# Designing a minibinder for a phage head-tail connector protein

How can a small protein cover a helical surface where oily and aromatic side chains lie beside charged ones? It must bury nonpolar groups without crowding them, while leaving each charge a partner or access to water. Here that surface belongs to a phage gp6-like head-tail connector protein from Sphingomonas.

Target sequence: MAEPVSVKQLKDQLRLDPSFADEDGYLLDLIVAARRMAEKWTNRTIVGTAPSLPTEDMPIATRAILMLAAHWYDERDASAGPPQSVAALLAPLRHWGV

Starting binder: SSSAEEELFIALVDTFGALVKLRGEKDGDKKRVKILNKVIKKYSKEAKKADKEDKKVINSFIKGLKKVKKLAKKGKFTMSSFMDAMDDFLQQ

The predicted pose of the binder on its target:
Amino acid sequence: MAEPVSVKQLKDQLRLDPSFADEDGYLLDLIVAARRMAEKWTNRTIVGTAPSLPTEDMPIATRAILMLAAHWYDERDASAGPPQSVAALLAPLRHWGV
Amino acid sequence: SSSAEEELFIALVDTFGALVKLRGEKDGDKKRVKILNKVIKKYSKEAKKADKEDKKVINSFIKGLKKVKKLAKKGKFTMSSFMDAMDDFLQQ
Repeated sequence: MAEPVSVKQLKDQLRLDPSFADEDGYLLDLIVAARRMAEKWTNRTIVGTAPSLPTEDMPIATRAILMLAAHWYDERDASAGPPQSVAALLAPLRHWGV
Repeated sequence: SSSAEEELFIALVDTFGALVKLRGEKDGDKKRVKILNKVIKKYSKEAKKADKEDKKVINSFIKGLKKVKKLAKKGKFTMSSFMDAMDDFLQQ
């Protein structure tokens, strides 16, 4: 499974010019960080050969990853908003590992 | 506990954002070390009060942050190196 969020999707979320590629590497790094944090919170794998996140849950995980990456891109110091909303969005997806 | 896990997730997201925000700033890595010192101090105090299970998770978080601090001191902070430093915490 590739990254569920593309750089194009993040640009759309941020209303950036899709043809302006100068920040593609930076945006991808934000996406990867957000995905790894979503994996930590859910105790699920999202990328790789056999991800443990159910396919039906990918749209919610994609939304959470977009929210985190967009939050960091705006460089806002909003410590109470998006992280708590992301945790709440992802909570139903958590794997109960026993 | 779930409250400790949520608090650490929020702290992870906020700390990452604060360190990334300093990208391109003069003395950015010095400022990163200051931020990391404050977060490490906060969670060291919380680890002392935590039960055995929570203490283990908080200490894993602190250990990762100490690795990030070493990277920042060497001028090697990147988003990728942060995530690699936090890997033990992320995989628990």

All structures are predictions, and every outcome is a computer model's score for a predicted interface, with nothing measured. Each mutant is compared with the parent sequence, the best design so far. Mutations are always in the binder, and the target's residues are marked as such.

## 1. E6→N, G17→V, R23→W, M79→W

What happens when E6, against target W41, and G17, grazing target W72, change along with R23 and M79, both on target Y26? The mutant is far inferior by the score. No reliable binding arrangement emerges, so crowding by the tryptophans is only a guess.

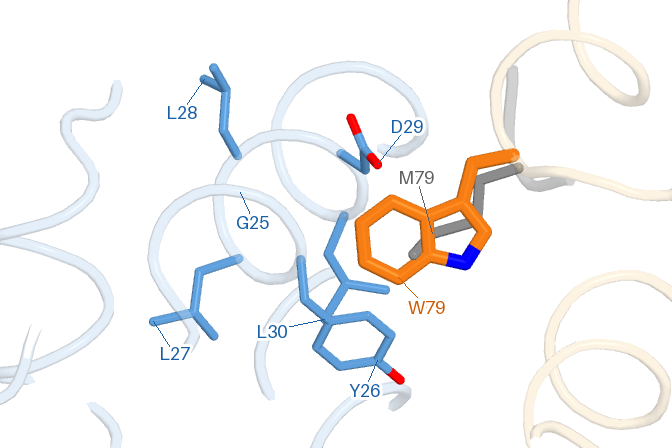
M79→W, overlaid on the parent's pose near target Y26, D29 and L30, with the old side chain gray, the new orange and the target blue. The close-ups each come from a single predicted structure, whose polar contacts are dashed; some don't hold up in repeat predictions, and the text doesn't count them.

## 2. L12→F, F16→L, Q92→E

L12 and F16 share target M37, F16 also touches target A33 and W72, and Q92 makes a backbone hydrogen bond with target K40. What follows from swapping leucine and phenylalanine and adding an acid? The score rates this far inferior. The model cannot place the binder with confidence, leaving the cause open.

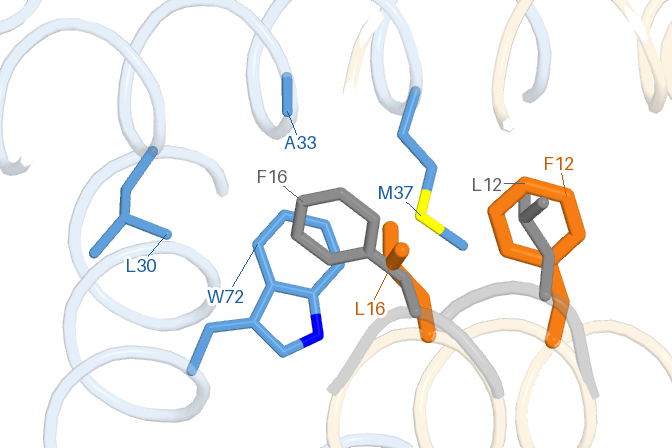
F16→L and L12→F near target A33, M37 and W72.

## 3. L12→I, D14→V, F82→Y

How do these changes affect L12, on target M37, and D14 and F82, which brush target P83 and M37 respectively? The mutant is level with the parent sequence, which stays. I12 keeps target M37, V14 skims target A78 and A80, and Y82 has no stable partner. Isoleucine plausibly does leucine's job.

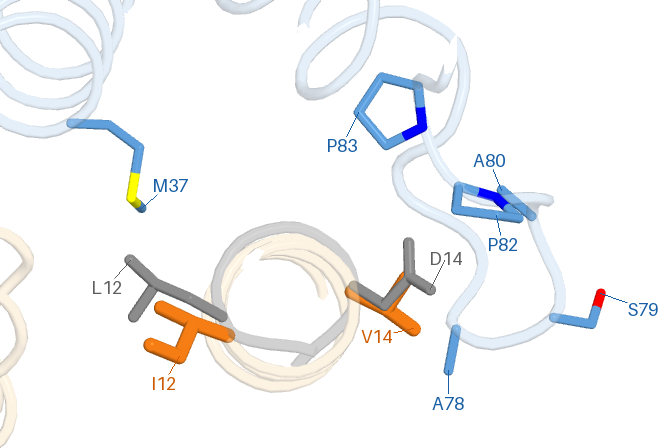
D14→V and L12→I near target M37, A78 and A80.

## 4. S2→R, E5→N, M83→V

S2 has no regular partner, E5 forms a salt bridge with target R94, and M83 lies against target A33, R36 and M37. How do their replacements fare? This mutant is superior by the score and becomes the parent sequence.

R2 reaches target W96, N5 gives up the salt bridge, and V83 keeps methionine's partners while adding target K40. Nearby, S80 gains a hydrogen bond to target R36 and F82 settles on target M37. Compact valine may let this helix sit closer, though the three mutations share the credit.

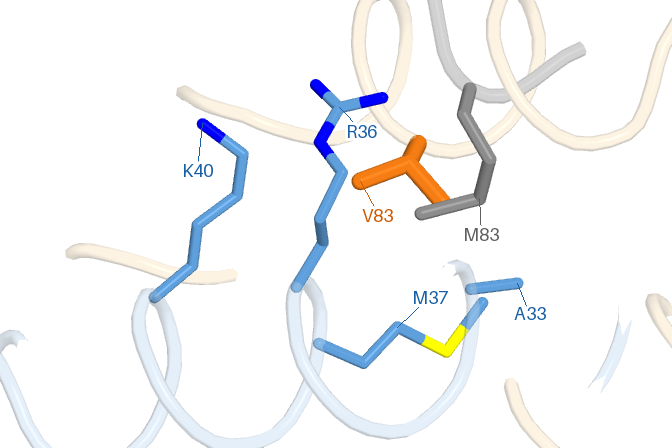
M83→V among target A33, R36, M37 and K40.

## 5. I10→T, V83→Y, D84→E

What if I10, on target P83 and Q84, turns polar while V83, on target A33, R36, M37 and K40, grows and D84, paired with target R36, lengthens? The result scores as far inferior. No trustworthy pose is found; tyrosine may be too large for valine's space.

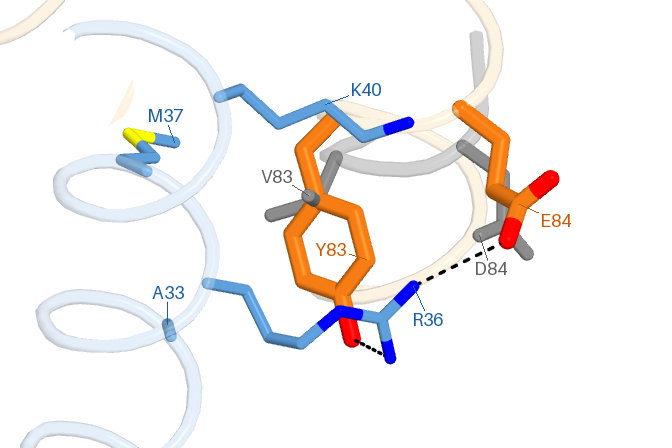
V83→Y and D84→E near target A33, R36, M37 and K40.

## 6. F16→M, R23→M, M79→Y

F16 spans target A33, M37 and W72; R23 meets target E23 and Y26; M79 covers target Y26, D29, L30 and A33. What do the exchanges bring? By the score, the mutant is far inferior. M16 retains only target W72, M23 loses the salt bridge to target E23, and Y79 loses target A33. Thinner packing and the missing charge pair may both matter.

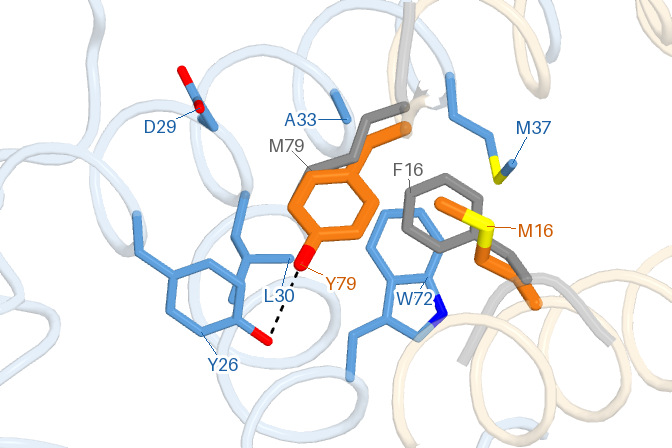
M79→Y and F16→M near target Y26, L30, A33 and W72.

## 7. I10→T, F82→H, L90→F

How does the interface respond when I10, on target P83 and Q84, and F82, on target M37, become polar, and L90, on target K40, becomes aromatic? The mutant scores as inferior. F90 adds target M37 and W41, but T10 loses target Q84 and H82 disengages. The lost packing may outweigh the gain.

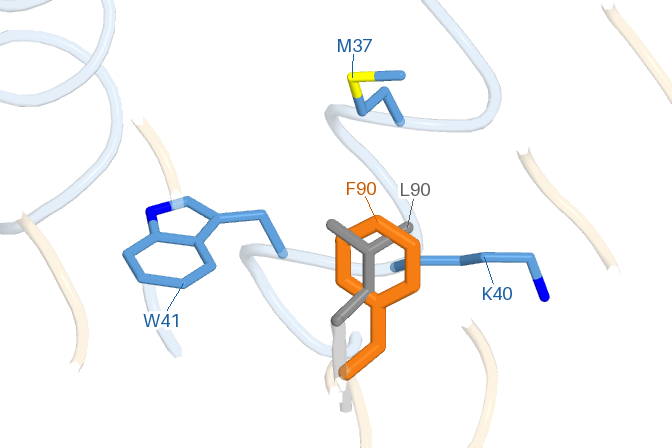
L90→F beside target M37, K40 and W41.

## 8. E6→G, G17→S, D84→Q, Q91→Y

E6 touches target A87, G17 grazes target W72, D84 pairs with target R36, and Q91 rests on target K40. What does replacing them do? The score is far inferior, and the binder's placement is uncertain. Glycine could weaken the first helix, and glutamine cannot form a salt bridge, but neither explanation is tested alone.

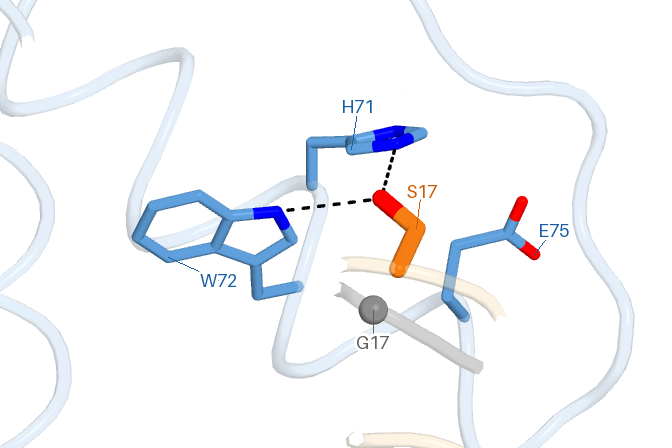
G17→S near target H71, W72 and E75.

## 9. D14→L, S80→W, Q92→E

What comes of changing S80, hydrogen-bonded to target R36, with D14, brushing target H71 and P83, and Q92, brushing target R94 and W96? This proves far inferior by the score. L14 meets target P83, E92 stays peripheral, and W80 leans on target V32 and R36 without the hydrogen bond. Added bulk may disturb the fit, since F89 also loses target W41.

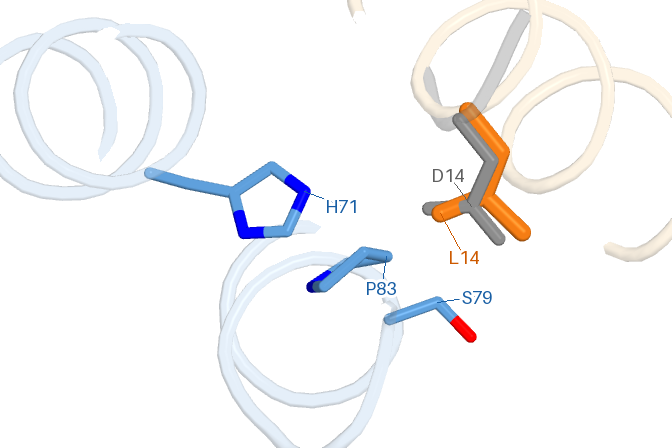
D14→L near target H71, S79 and P83.

## 10. I10→L, D14→F, F89→E

I10 contacts target P83 and Q84, D14 grazes target H71 and P83, and F89 lies on target W41. How does this redistribution of nonpolar groups fare? It is far inferior by the score. F14 finds target S79, but L10 loses target P83 and E89 has no steady contact. An acid is probably a poor substitute for a ring against tryptophan.

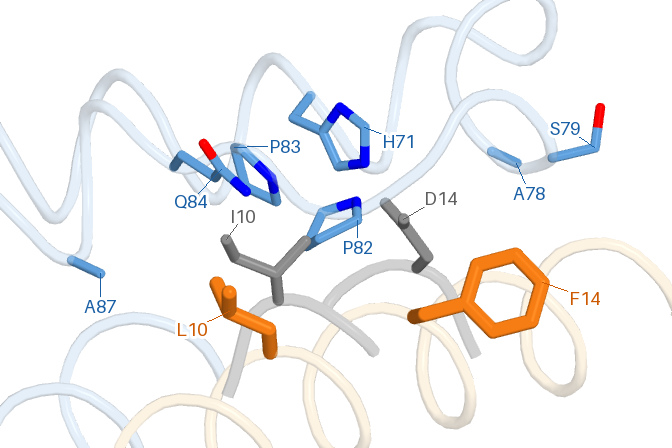
I10→L and D14→F near target S79, P83 and Q84.

## 11. R2→P, L12→F, R23→P, D84→Q

What happens on replacing R2 and L12, against target W96 and M37 respectively, and R23 and D84, paired with target E23 and R36? The score marks the mutant far inferior. P2 keeps target W96 and F12 adds target W72, but the binder shifts, and P23 and Q84 lose their partners. Those broken salt bridges may contribute, although D87 picks up target R36.

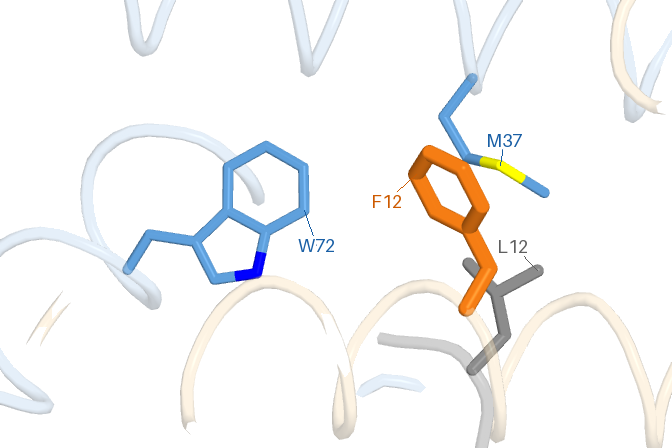
L12→F beside target M37 and W72.

## 12. E6→R, F9→K, D14→F, F89→D

F9 covers target W41, V86 and A87, F89 shares that tryptophan, E6 touches target A87, and D14 skims target H71 and P83. What do rearranged charges and rings achieve? They give a far inferior score. R6 bonds to the backbone of target Q84 and F14 gains packing, but D89 disengages. K9 keeps only target W41 and approaches target R94, which probably repels it.

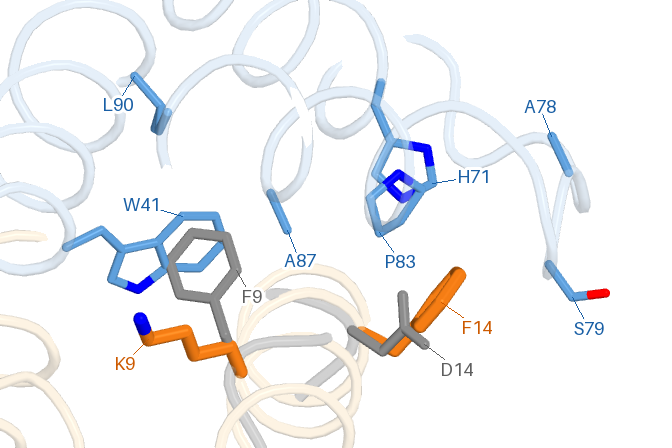
F9→K and D14→F near target W41, H71, P83 and A87.

## 13. R2→Y, R23→K, S80→T

How do substitutions fare at R2, on target W96, R23, on target E23 and Y26, and S80, bonded to target R36? The mutant is far inferior by the score. T80 makes a backbone hydrogen bond with target R36, but Y2 merely brushes target A91 and K23 loses both partners. Arginine's reach and flat tip may matter beyond its charge.

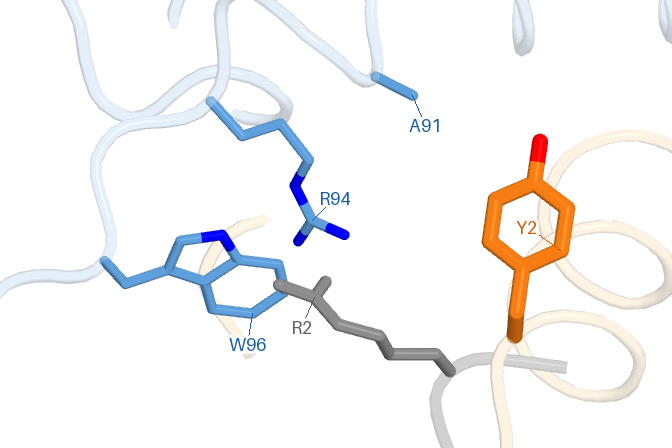
R2→Y near target A91, R94 and W96.

## 14. F9→R, R23→K, Q92→D

F9 sits on target W41, V86 and A87, R23 on target E23 and Y26, and Q92 lightly on target R94 and W96. What do these charged replacements do? Their score is far inferior. D92 remains marginal, and K23 only grazes target Y26. Like lysine, R9 keeps just target W41 and nears target R94, again suggesting lost packing and repulsion.

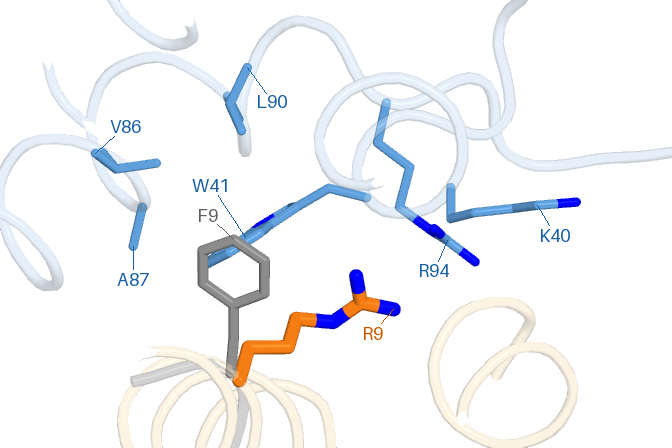
F9→R near target W41, V86, A87 and R94.

## 15. D14→N, S81→T, D87→G, Q91→S

D14 brushes target H71 and P83, S81 lacks a steady partner, and D87 and Q91 lie on target K40, D87 with a salt bridge. What is the effect of altering all four? The score finds this mutant superior, making it the parent sequence.

N14 and T81 behave like their predecessors, G87 and S91 scarcely reach target K40, and Q92 gains a backbone hydrogen bond with target R94. Smaller side chains might let the helix end settle, but the contacts do not clearly explain the gain.

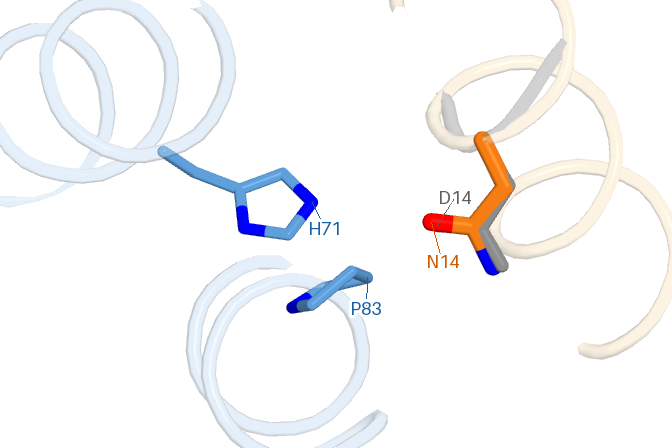
D14→N beside target H71 and P83.

## 16. F9→R, F16→T, F82→H, D84→P

What if F9, on target W41, V86 and A87, and F16 and F82, both on target M37, turn polar while D84, paired with target R36, becomes proline? The mutant ranks far inferior by the score. The binder moves: R9 keeps only target W41, T16 loses target A33, and H82 detaches. P84 touches target R36 without a salt bridge and may distort its own helix.

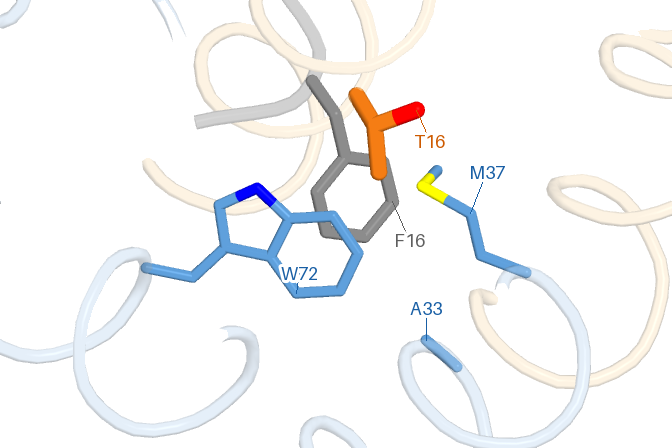
F16→T near target A33, M37 and W72.

## 17. E6→F, F16→M, D84→G

E6 grazes target W41 and A91, F16 spans target A33, M37 and W72, and D84 pairs with target R36. How does this combination compare? By the score it is far inferior. F6 rests on target A91, but M16 again holds only target W72 and G84 hardly reaches target R36. The new ring apparently cannot offset those losses.

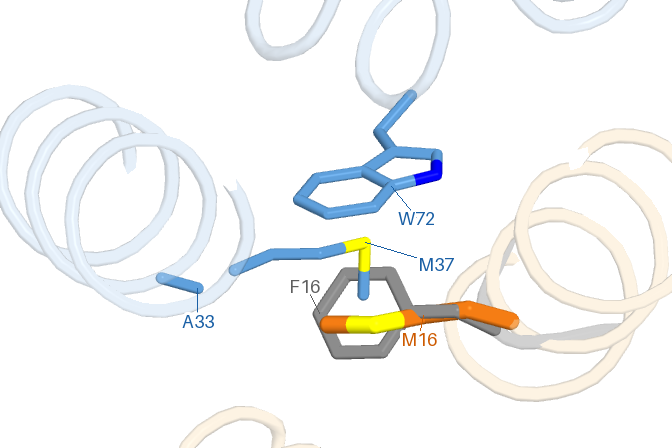
F16→M near target A33, M37 and W72.

## What this target wants

Mutant 15 is the best design, far superior to the start by the score, with a confidently predicted interface. It carries S2→R, E5→N, M83→V, D14→N, S81→T, D87→G and Q91→S.

Final binder: SRSANEELFIALVNTFGALVKLRGEKDGDKKRVKILNKVIKKYSKEAKKADKEDKKVINSFIKGLKKVKKLAKKGKFTMSTFVDAMGDFLSQ

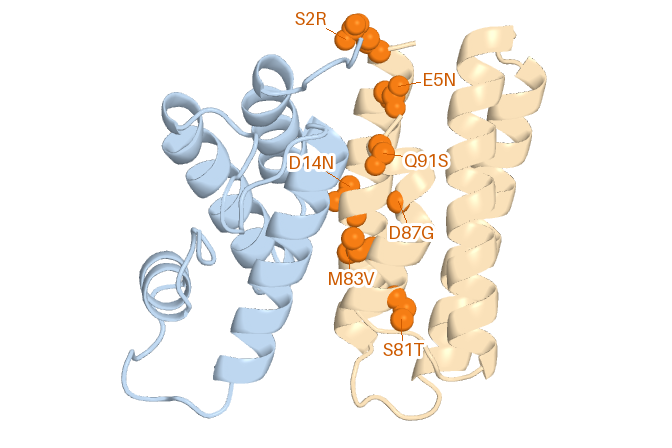
The final complex, with the target pale blue, the binder pale orange and side chains that differ from the start as orange spheres.

Mutations always come in groups, so individual preferences are inferences. On the binder's first helix, the predictions favor aromatic F9 against target W41, V86 and A87, and F16 against target A33, M37 and W72. Aliphatic side chains fill in around them: I10 on target P83 and Q84, leucine or isoleucine at position 12 on target M37, V13 on target L68, W72 and P83, and V20 on target Y26. In the following loop, arginine is preferred at position 23, also against target Y26.

On the fourth helix, they favor flexible M79 near target Y26 and L30, compact V83 near target A33 and M37, and nonpolar F82, F89 and L90 over target M37, W41 and K40. S80 and acidic D84 supply polar partners for target R36, while positions 87 and 91 can be small.

The predictions argue against positive charge at binder position 9, losing the ring at 16 or 89, large aromatics at 79, 80 or 83, and replacing R23 or D84.